Q: The target is a bacterial HNH domain-containing protein: MKRKAIPENIKRKLWAESMGRCMNPECREDLFINNGDIIEQAHIEAYNETLDNSYDNLIILCPNCHKKFDKIGLFTKNDVKEWKELGEKN

The starting minibinder is: MSKEKMEELLKKLKEALKTGEGMKVFEEFAKEAGNKELIRLAKAEDDEETNIKMAQILAAYLERQIAKQ

The two are predicted to dock like this:
């Protein structure tokens, strides 16, 4: 299945929401300087199931927390939704 | 990035925020840092509220980094 790109205006909104840091409250890694060109927008509900690139379904996580959520399963969807709700107040 | 460069950028950024030009300094930072995604974000059109917030977030980041050194 071919992924559609996340619109640039949504990426800017997500960056501002994140305060430039991982949105996991227990992490908060600064994301301004890295040697890659990746800012990771994680889908809260899986893209392959929902095709949902909306702001409400996206959260900025550092690569480590993104992997922990998406691949390892150390965080639940409810955990991540709570983080998203906290970040939306910024 | 050196402390001196961060201090230079922070000074420029505080001044640019007074004139609504903070995103120009944000782009300068992104290029100096070599962060291609931040360069792309700096060039995207958006509303003024978001632009101001992005510049303020960078200022806070620079203050934290300078304080560490």
């Amino acid at each position: 299945m071919k992924r559609k790109a996340i619109p640039e205006n949504i990426k800017r909104k997500l960056w501002a929401e994140s305060m430039g840091r991982c949105m996991n409250p227990e992490c908060r890694e600064d994301l301004f300087i890295n040697n890659g060109d990746i800012i990771e927008q994680a889908h809260i509900e899986a893209y392959n199931e929902t095709l949902d690139n909306s702001y409400d379904n996206l959260i900025i996580l550092c690569p480590n927390c993104h992997k922990k959520f998406d691949k390892i399963g150390l965080f639940t969807k409810n955990d991540v939704k709570e983080w998203k709700e906290l970040g939306e107040k910024n | 990035m050196s402390k001196e460069k961060m201090e230079e950028l922070l000074k420029k950024l505080k001044e640019a925020l007074k004139t609504g030009e903070g995103m120009k300094v944000f782009e300068e930072f992104a290029k100096e840092a070599g962060n291609k995604e931040l360069i792309r974000l700096a060039k995207a059109e958006d509303d003024e509220e978001t632009n101001i917030k992005m510049a303020q977030i960078l200022a806070a980041y620079l203050e934290r980094q300078i304080a560490k050194q």

A: Every structure and outcome here is computed, not measured.

Q: How does the binder mutant L38→I/A42→L/A44→L/I57→K fare?

A: L38 originally touches target W15, F32 and I39, both alanines border target R12, and I57 covers target A16, M19 and F32. The mutant ranks lower. The binder shifts, L44 loses a backbone hydrogen bond to target R12, and K57 leaves target F32 for N90's backbone. Poorer hydrophobic coverage may contribute.

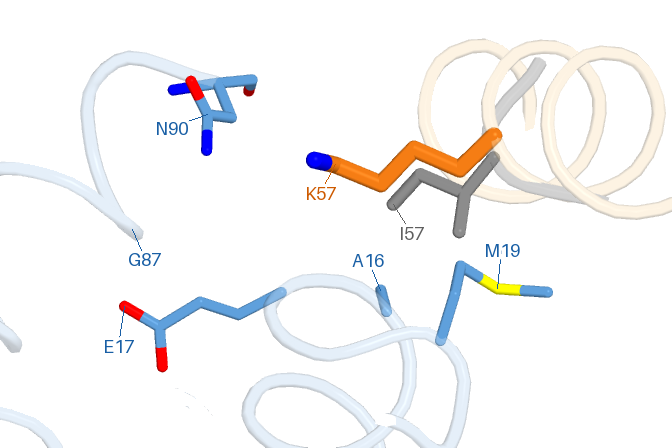
I57→K near target A16, M19 and N90, with the old binder overlaid on the new pose (old side chain gray, new orange, target blue). Throughout, dashed lines are the polar contacts of just the one model drawn; the discussion ignores those that don't recur across predictions.

Q: What about R40→H/L41→D?

A: R40 grazes target E8, while L41 lies against target K11, R12 and W15. Predicted binding is far weaker, with no reliable placement. Despite the positive charges nearby, this patch probably prefers a hydrophobic partner, though neither edit is isolated.

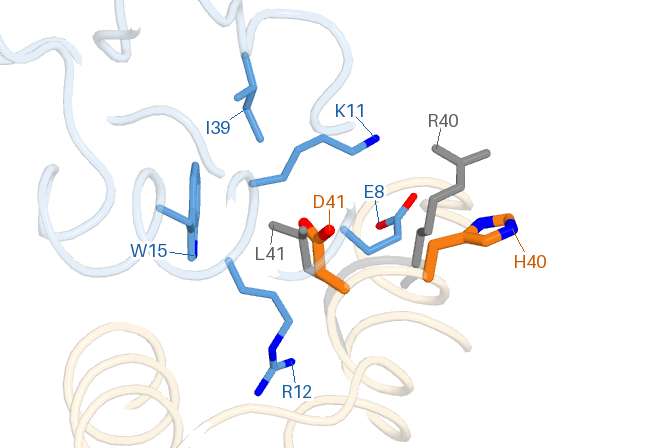
R40→H/L41→D beside target E8, K11, R12 and W15.

Q: And M23→Q/I57→T/Y61→N/R64→D?

A: M23 skims target R12, I57 and Y61 share target F32, and R64 forms a salt bridge with target D30. This ranks far lower, and its pose is uncertain. Smaller polar residues may uncover target F32, while aspartate could repel target D30.

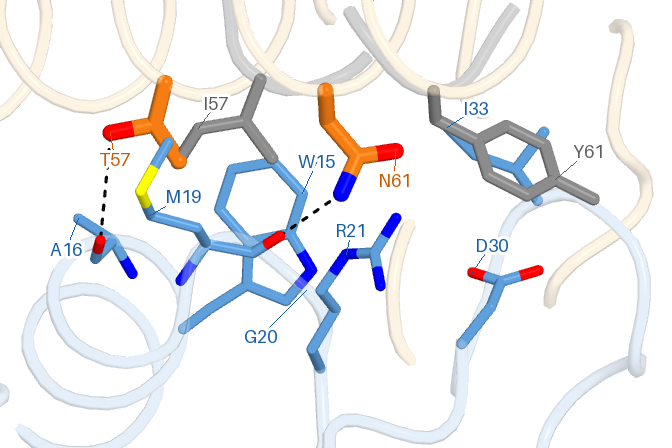
I57→T/Y61→N near target A16, M19, D30 and I33.

Q: What does F26→W/Y61→M do?

A: F26 brushes target W15 and F32, and Y61 spans target D30, F32 and I33. Predicted binding is reduced. Both replacements reach target W15, but binder L38 loses target W15 and F32, suggesting that they crowd out existing packing.

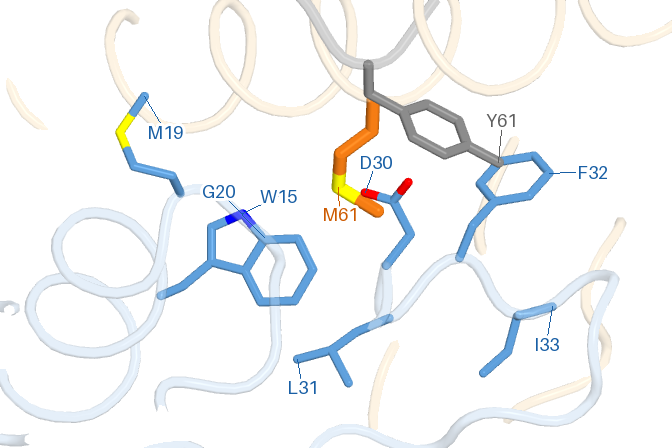
Y61→M among target W15, G20, D30 and F32.

Q: How about T50→I?

A: T50 only just reaches target R12. The mutant ranks higher and becomes the parent sequence. Isoleucine rests against that arginine, probably exploiting the hydrocarbon stretch beneath its charged tip.

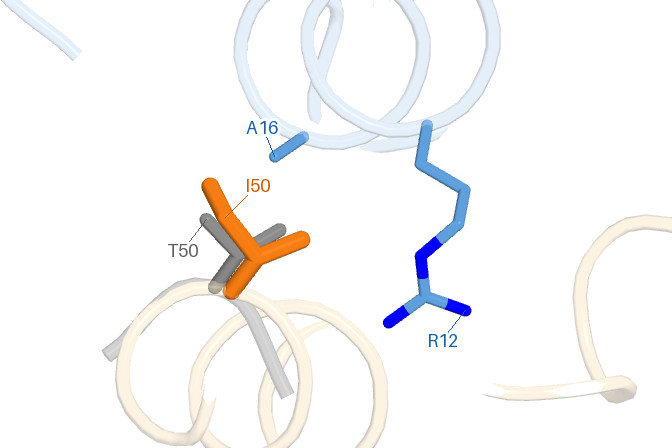
T50→I beside target R12 and A16.

Q: What happens with A33→E/I57→V?

A: A33 has no steady partner, while I57 covers target A16, M19 and F32. Predicted binding is weaker. E33 finds no partner either, and the shorter valine loses target A16, a plausible cost.

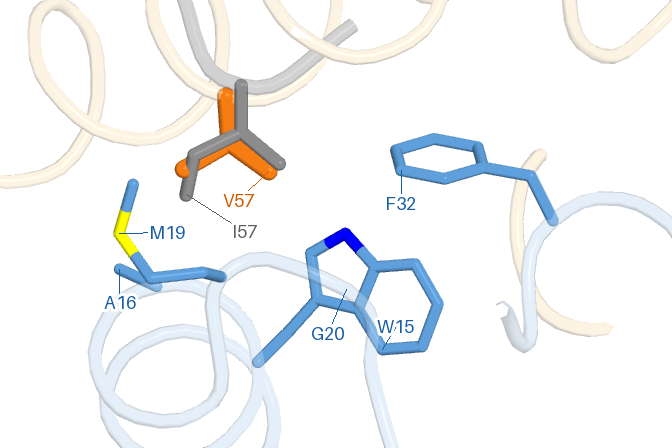
I57→V facing target A16, M19 and F32.

Q: And G34→S?

A: This loop glycine makes no lasting target contact. The mutant ranks lower. Serine only skims target N34, N35 and G36, which explains little; the loop may need glycine's backbone freedom.

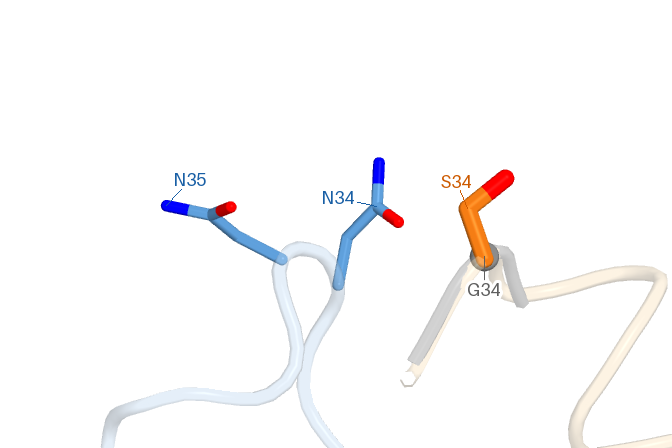
G34→S near target N34 and N35.

Q: What of E37→D/L41→M/N51→D/Y61→R?

A: E37 lines target D37, I38 and I39, L41 and N51 hydrogen-bond to target R12, and Y61 touches target D30 and F32. Predicted binding is reduced. D51 and R61 form salt bridges with target R12 and D30 respectively, and M41 keeps leucine's contacts. However, shortened residue 37 nearly disengages and binder I57 loses target F32, possibly outweighing those gains.

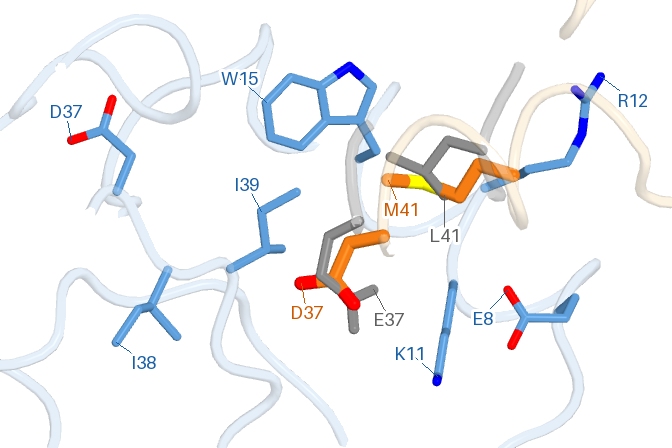
E37→D/L41→M near target K11, R12, W15 and I39.

Q: How does I57→T fare?

A: I57, on the binder's fourth helix, meets target A16, M19 and F32. The mutant ranks lower. Threonine hydrogen-bonds to target W15 but loses A16, so a polar bond seems a poor trade for hydrophobic bulk.

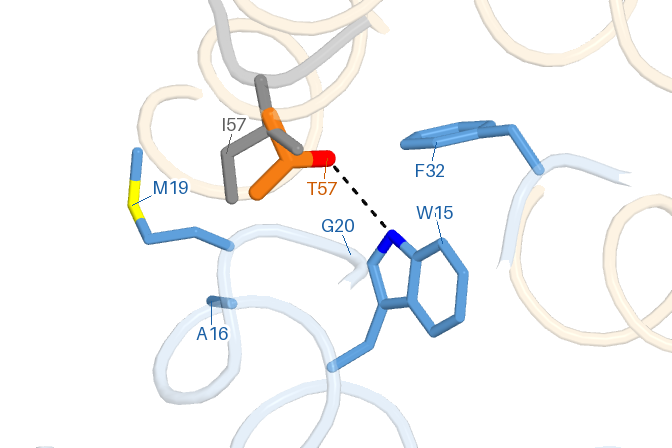
I57→T beside target W15, A16, M19 and F32.

Q: And E37→R?

A: E37 runs along target D37, I38 and I39. Predicted binding is weaker. Arginine keeps only target I39, hydrogen-bonding to its backbone, while binder R40 now sits near target K11. Excess positive charge may be responsible.

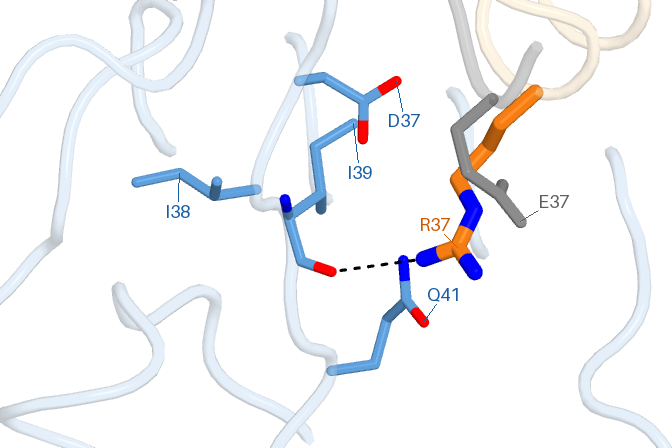
E37→R alongside target D37, I38, I39 and Q41.

Q: What about L41→M/N51→D?

A: L41 contacts target K11, R12 and W15, and N51 hydrogen-bonds to that arginine. Predicted binding is improved, making this the parent sequence. Methionine preserves leucine's contacts, D51 forms a salt bridge with target R12, and binder E37 pairs with target K11. Charge pairing plausibly helps, though the edits are not separated. Their earlier setback evidently involves the accompanying E37→D, Y61→R or both.

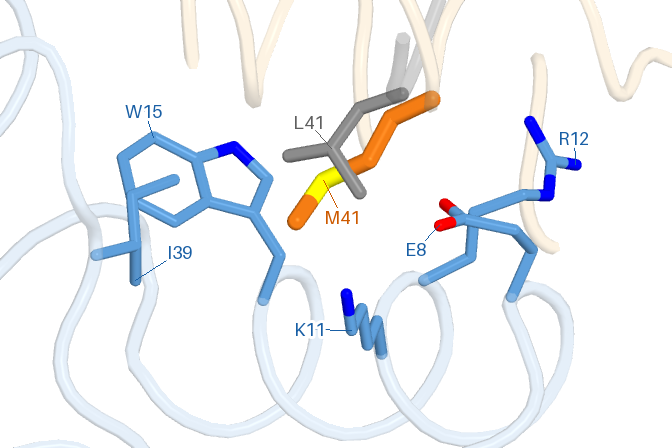
L41→M against target K11, R12 and W15.

Q: What does F26→Y/M41→L do?

A: F26 lightly touches target W15 and F32, while M41 meets target K11, R12 and W15. This ranks far lower. Leucine retains those contacts, and tyrosine hydrogen-bonds to target W15 and leans on F32. Binder contacts with target I33 and F32's backbone disappear, suggesting that the added hydroxyl disturbs the fit along that loop.

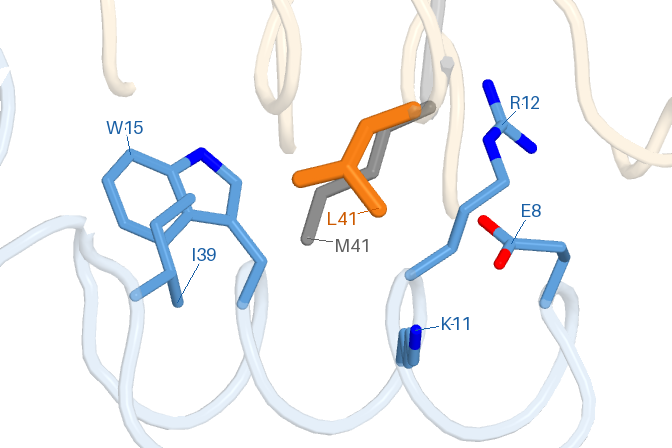
M41→L near target K11, R12 and W15.

Q: And A33→E/E37→I?

A: A33 touches target I33, and E37 pairs with target K11. Predicted binding is greatly reduced. Both contacts vanish, as does binder R40's salt bridge with target E8, although I37 still meets target I39. Glutamate may fit poorly at 33, and isoleucine cannot supply polar bonds at 37.

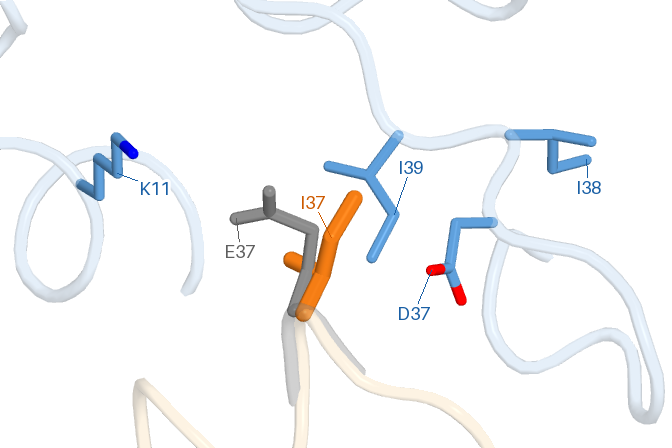
E37→I near target K11, D37 and I39.

Q: How about A44→K/D51→F/Y61→P/R64→M?

A: A44 and D51 engage target R12, while Y61 and R64 engage target D30. The mutant ranks far lower, without a dependable pose. Likely causes include removing salt bridges, placing lysine near target R12 and putting proline inside a helix.

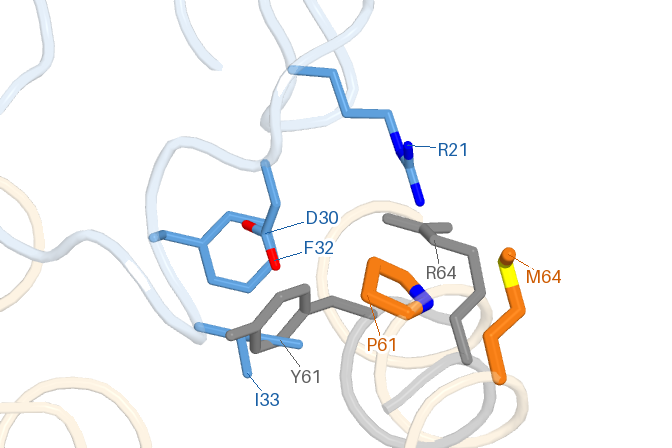
Y61→P/R64→M beside target R21, D30 and F32.

Q: What happens with I57→R/L58→E?

A: Both original residues rest on target F32, with I57 also covering target A16 and M19. Predicted binding is much weaker, and no clear docking emerges. Burying charges against this hydrophobic patch is probably costly.

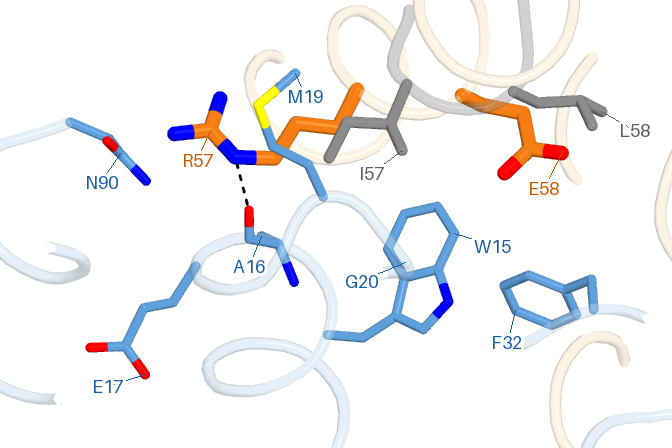
I57→R/L58→E facing target A16, M19 and F32.

Q: And F29→V/D46→N?

A: F29 lies against target F32 and I33, while D46 grazes target R12. This ranks far lower. N46 still grazes that arginine, but valine loses steady contact and binder I57 leaves target F32. The missing aromatic ring is the likelier cause.

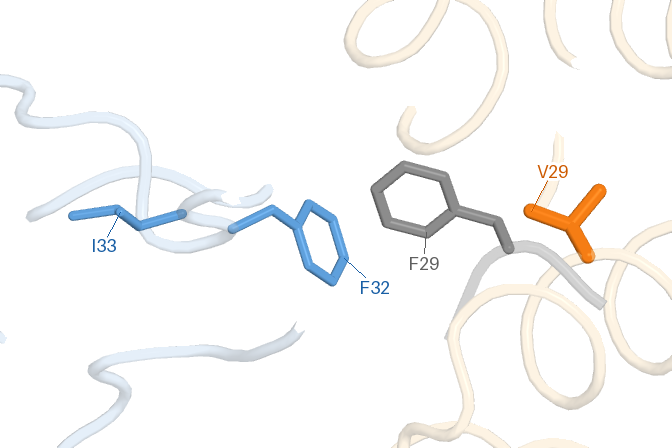
F29→V near target F32 and I33.

Q: What about L38→I/I50→W/I57→W/L58→K?

A: L38, I57 and L58 surround target F32, and I50 meets target R12 and K13. Predicted binding is sharply reduced. W50 and W57 hydrogen-bond to the target backbone at R12 and M19, but the binder shifts, K58 disengages and binder F29 loses target F32 and I33. Added bulk and charge probably disrupt the hydrophobic cluster.

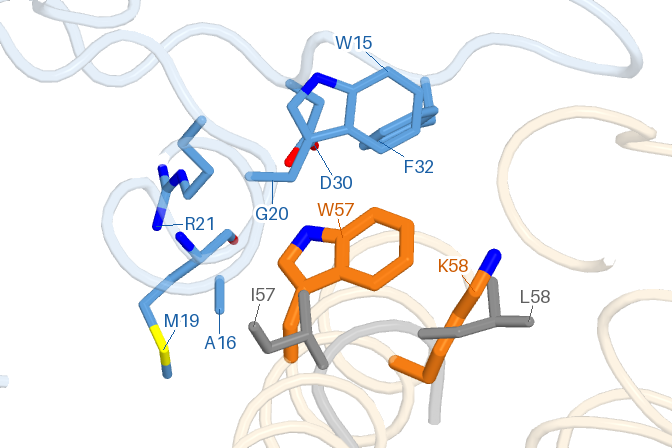
I57→W/L58→K around target M19, G20 and F32.

Q: How does I57→T fare in the current parent sequence?

A: I57 still covers target A16, M19 and F32. This time the mutant ranks far lower. Threonine again loses target A16, now without bonding to W15, reinforcing the apparent need for isoleucine's hydrophobic reach.

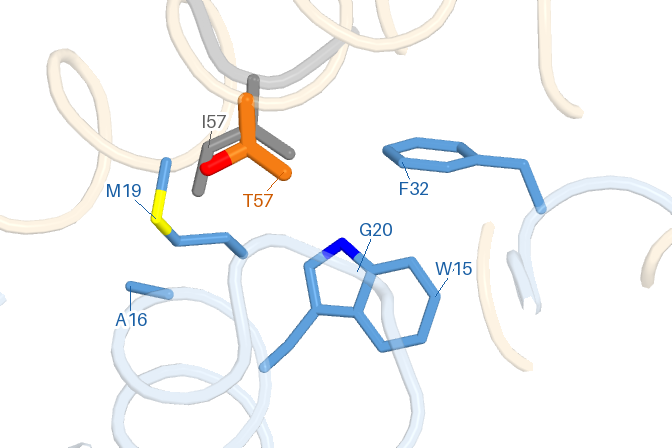
I57→T near target W15, A16, M19 and F32.

Q: And F29→Y/E37→Q/M41→L/E45→S?

A: F29 touches target F32 and I33, E37 pairs with target K11, M41 meets target K11, R12 and W15, and E45 skims target R12. Predicted binding is stronger, so this becomes the parent sequence. Y29 keeps target F32, while L41 and S45 retain their predecessors' contacts. Q37 hydrogen-bonds to target D37, Q41 and I39's backbone, and binder A33 and G34 gain backbone hydrogen bonds with target N35 and G36. Neutral glutamine may suit the target's acidic D37 better than glutamate does, but no single edit can take the credit.

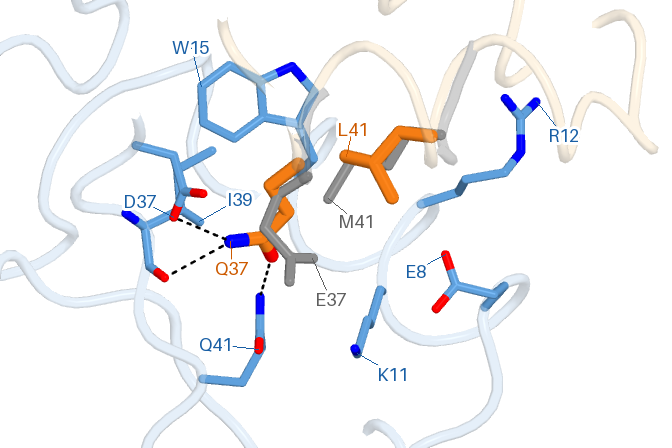
E37→Q/M41→L beside target R12, W15, D37, I39 and Q41.

Q: Which design is best overall?

A: That mutant, which ranks far higher than the start, carries F29→Y/E37→Q/E45→S/T50→I/N51→D: MSKEKMEELLKKLKEALKTGEGMKVFEEYAKEAGNKQLIRLAKASDDEEIDIKMAQILAAYLERQIAKQ

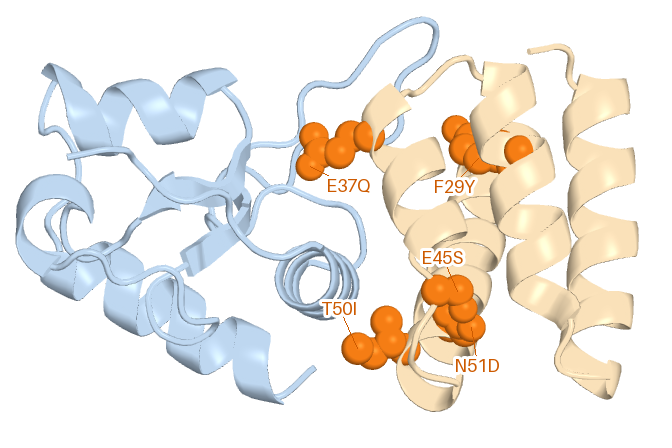
The final complex, with the target pale blue, the binder pale orange and side chains differing from the start as orange spheres.

Q: What does this target want from a binder?

A: The predictions favor a closely fitted hydrophobic surface over target W15, A16, M19 and F32. The binder supplies it with aromatic rings at 29 and 61, leucine or methionine at 41, and L38, M54, I57 and L58. Target R12 is best served by hydrophobic contact from binder I50, apparently alongside a salt bridge from D51.

At the edges, the favored binder has glycine at 34, hydrogen-bonding glutamine at 37, and R64 paired with target D30. The predictions argue against serine at 34, arginine at 37 and threonine at 57. Less directly, combined edits suggest avoiding charges at 41, 57 or 58, a small residue at 29, extra bulk at 26 or 57, and proline within the fourth helix.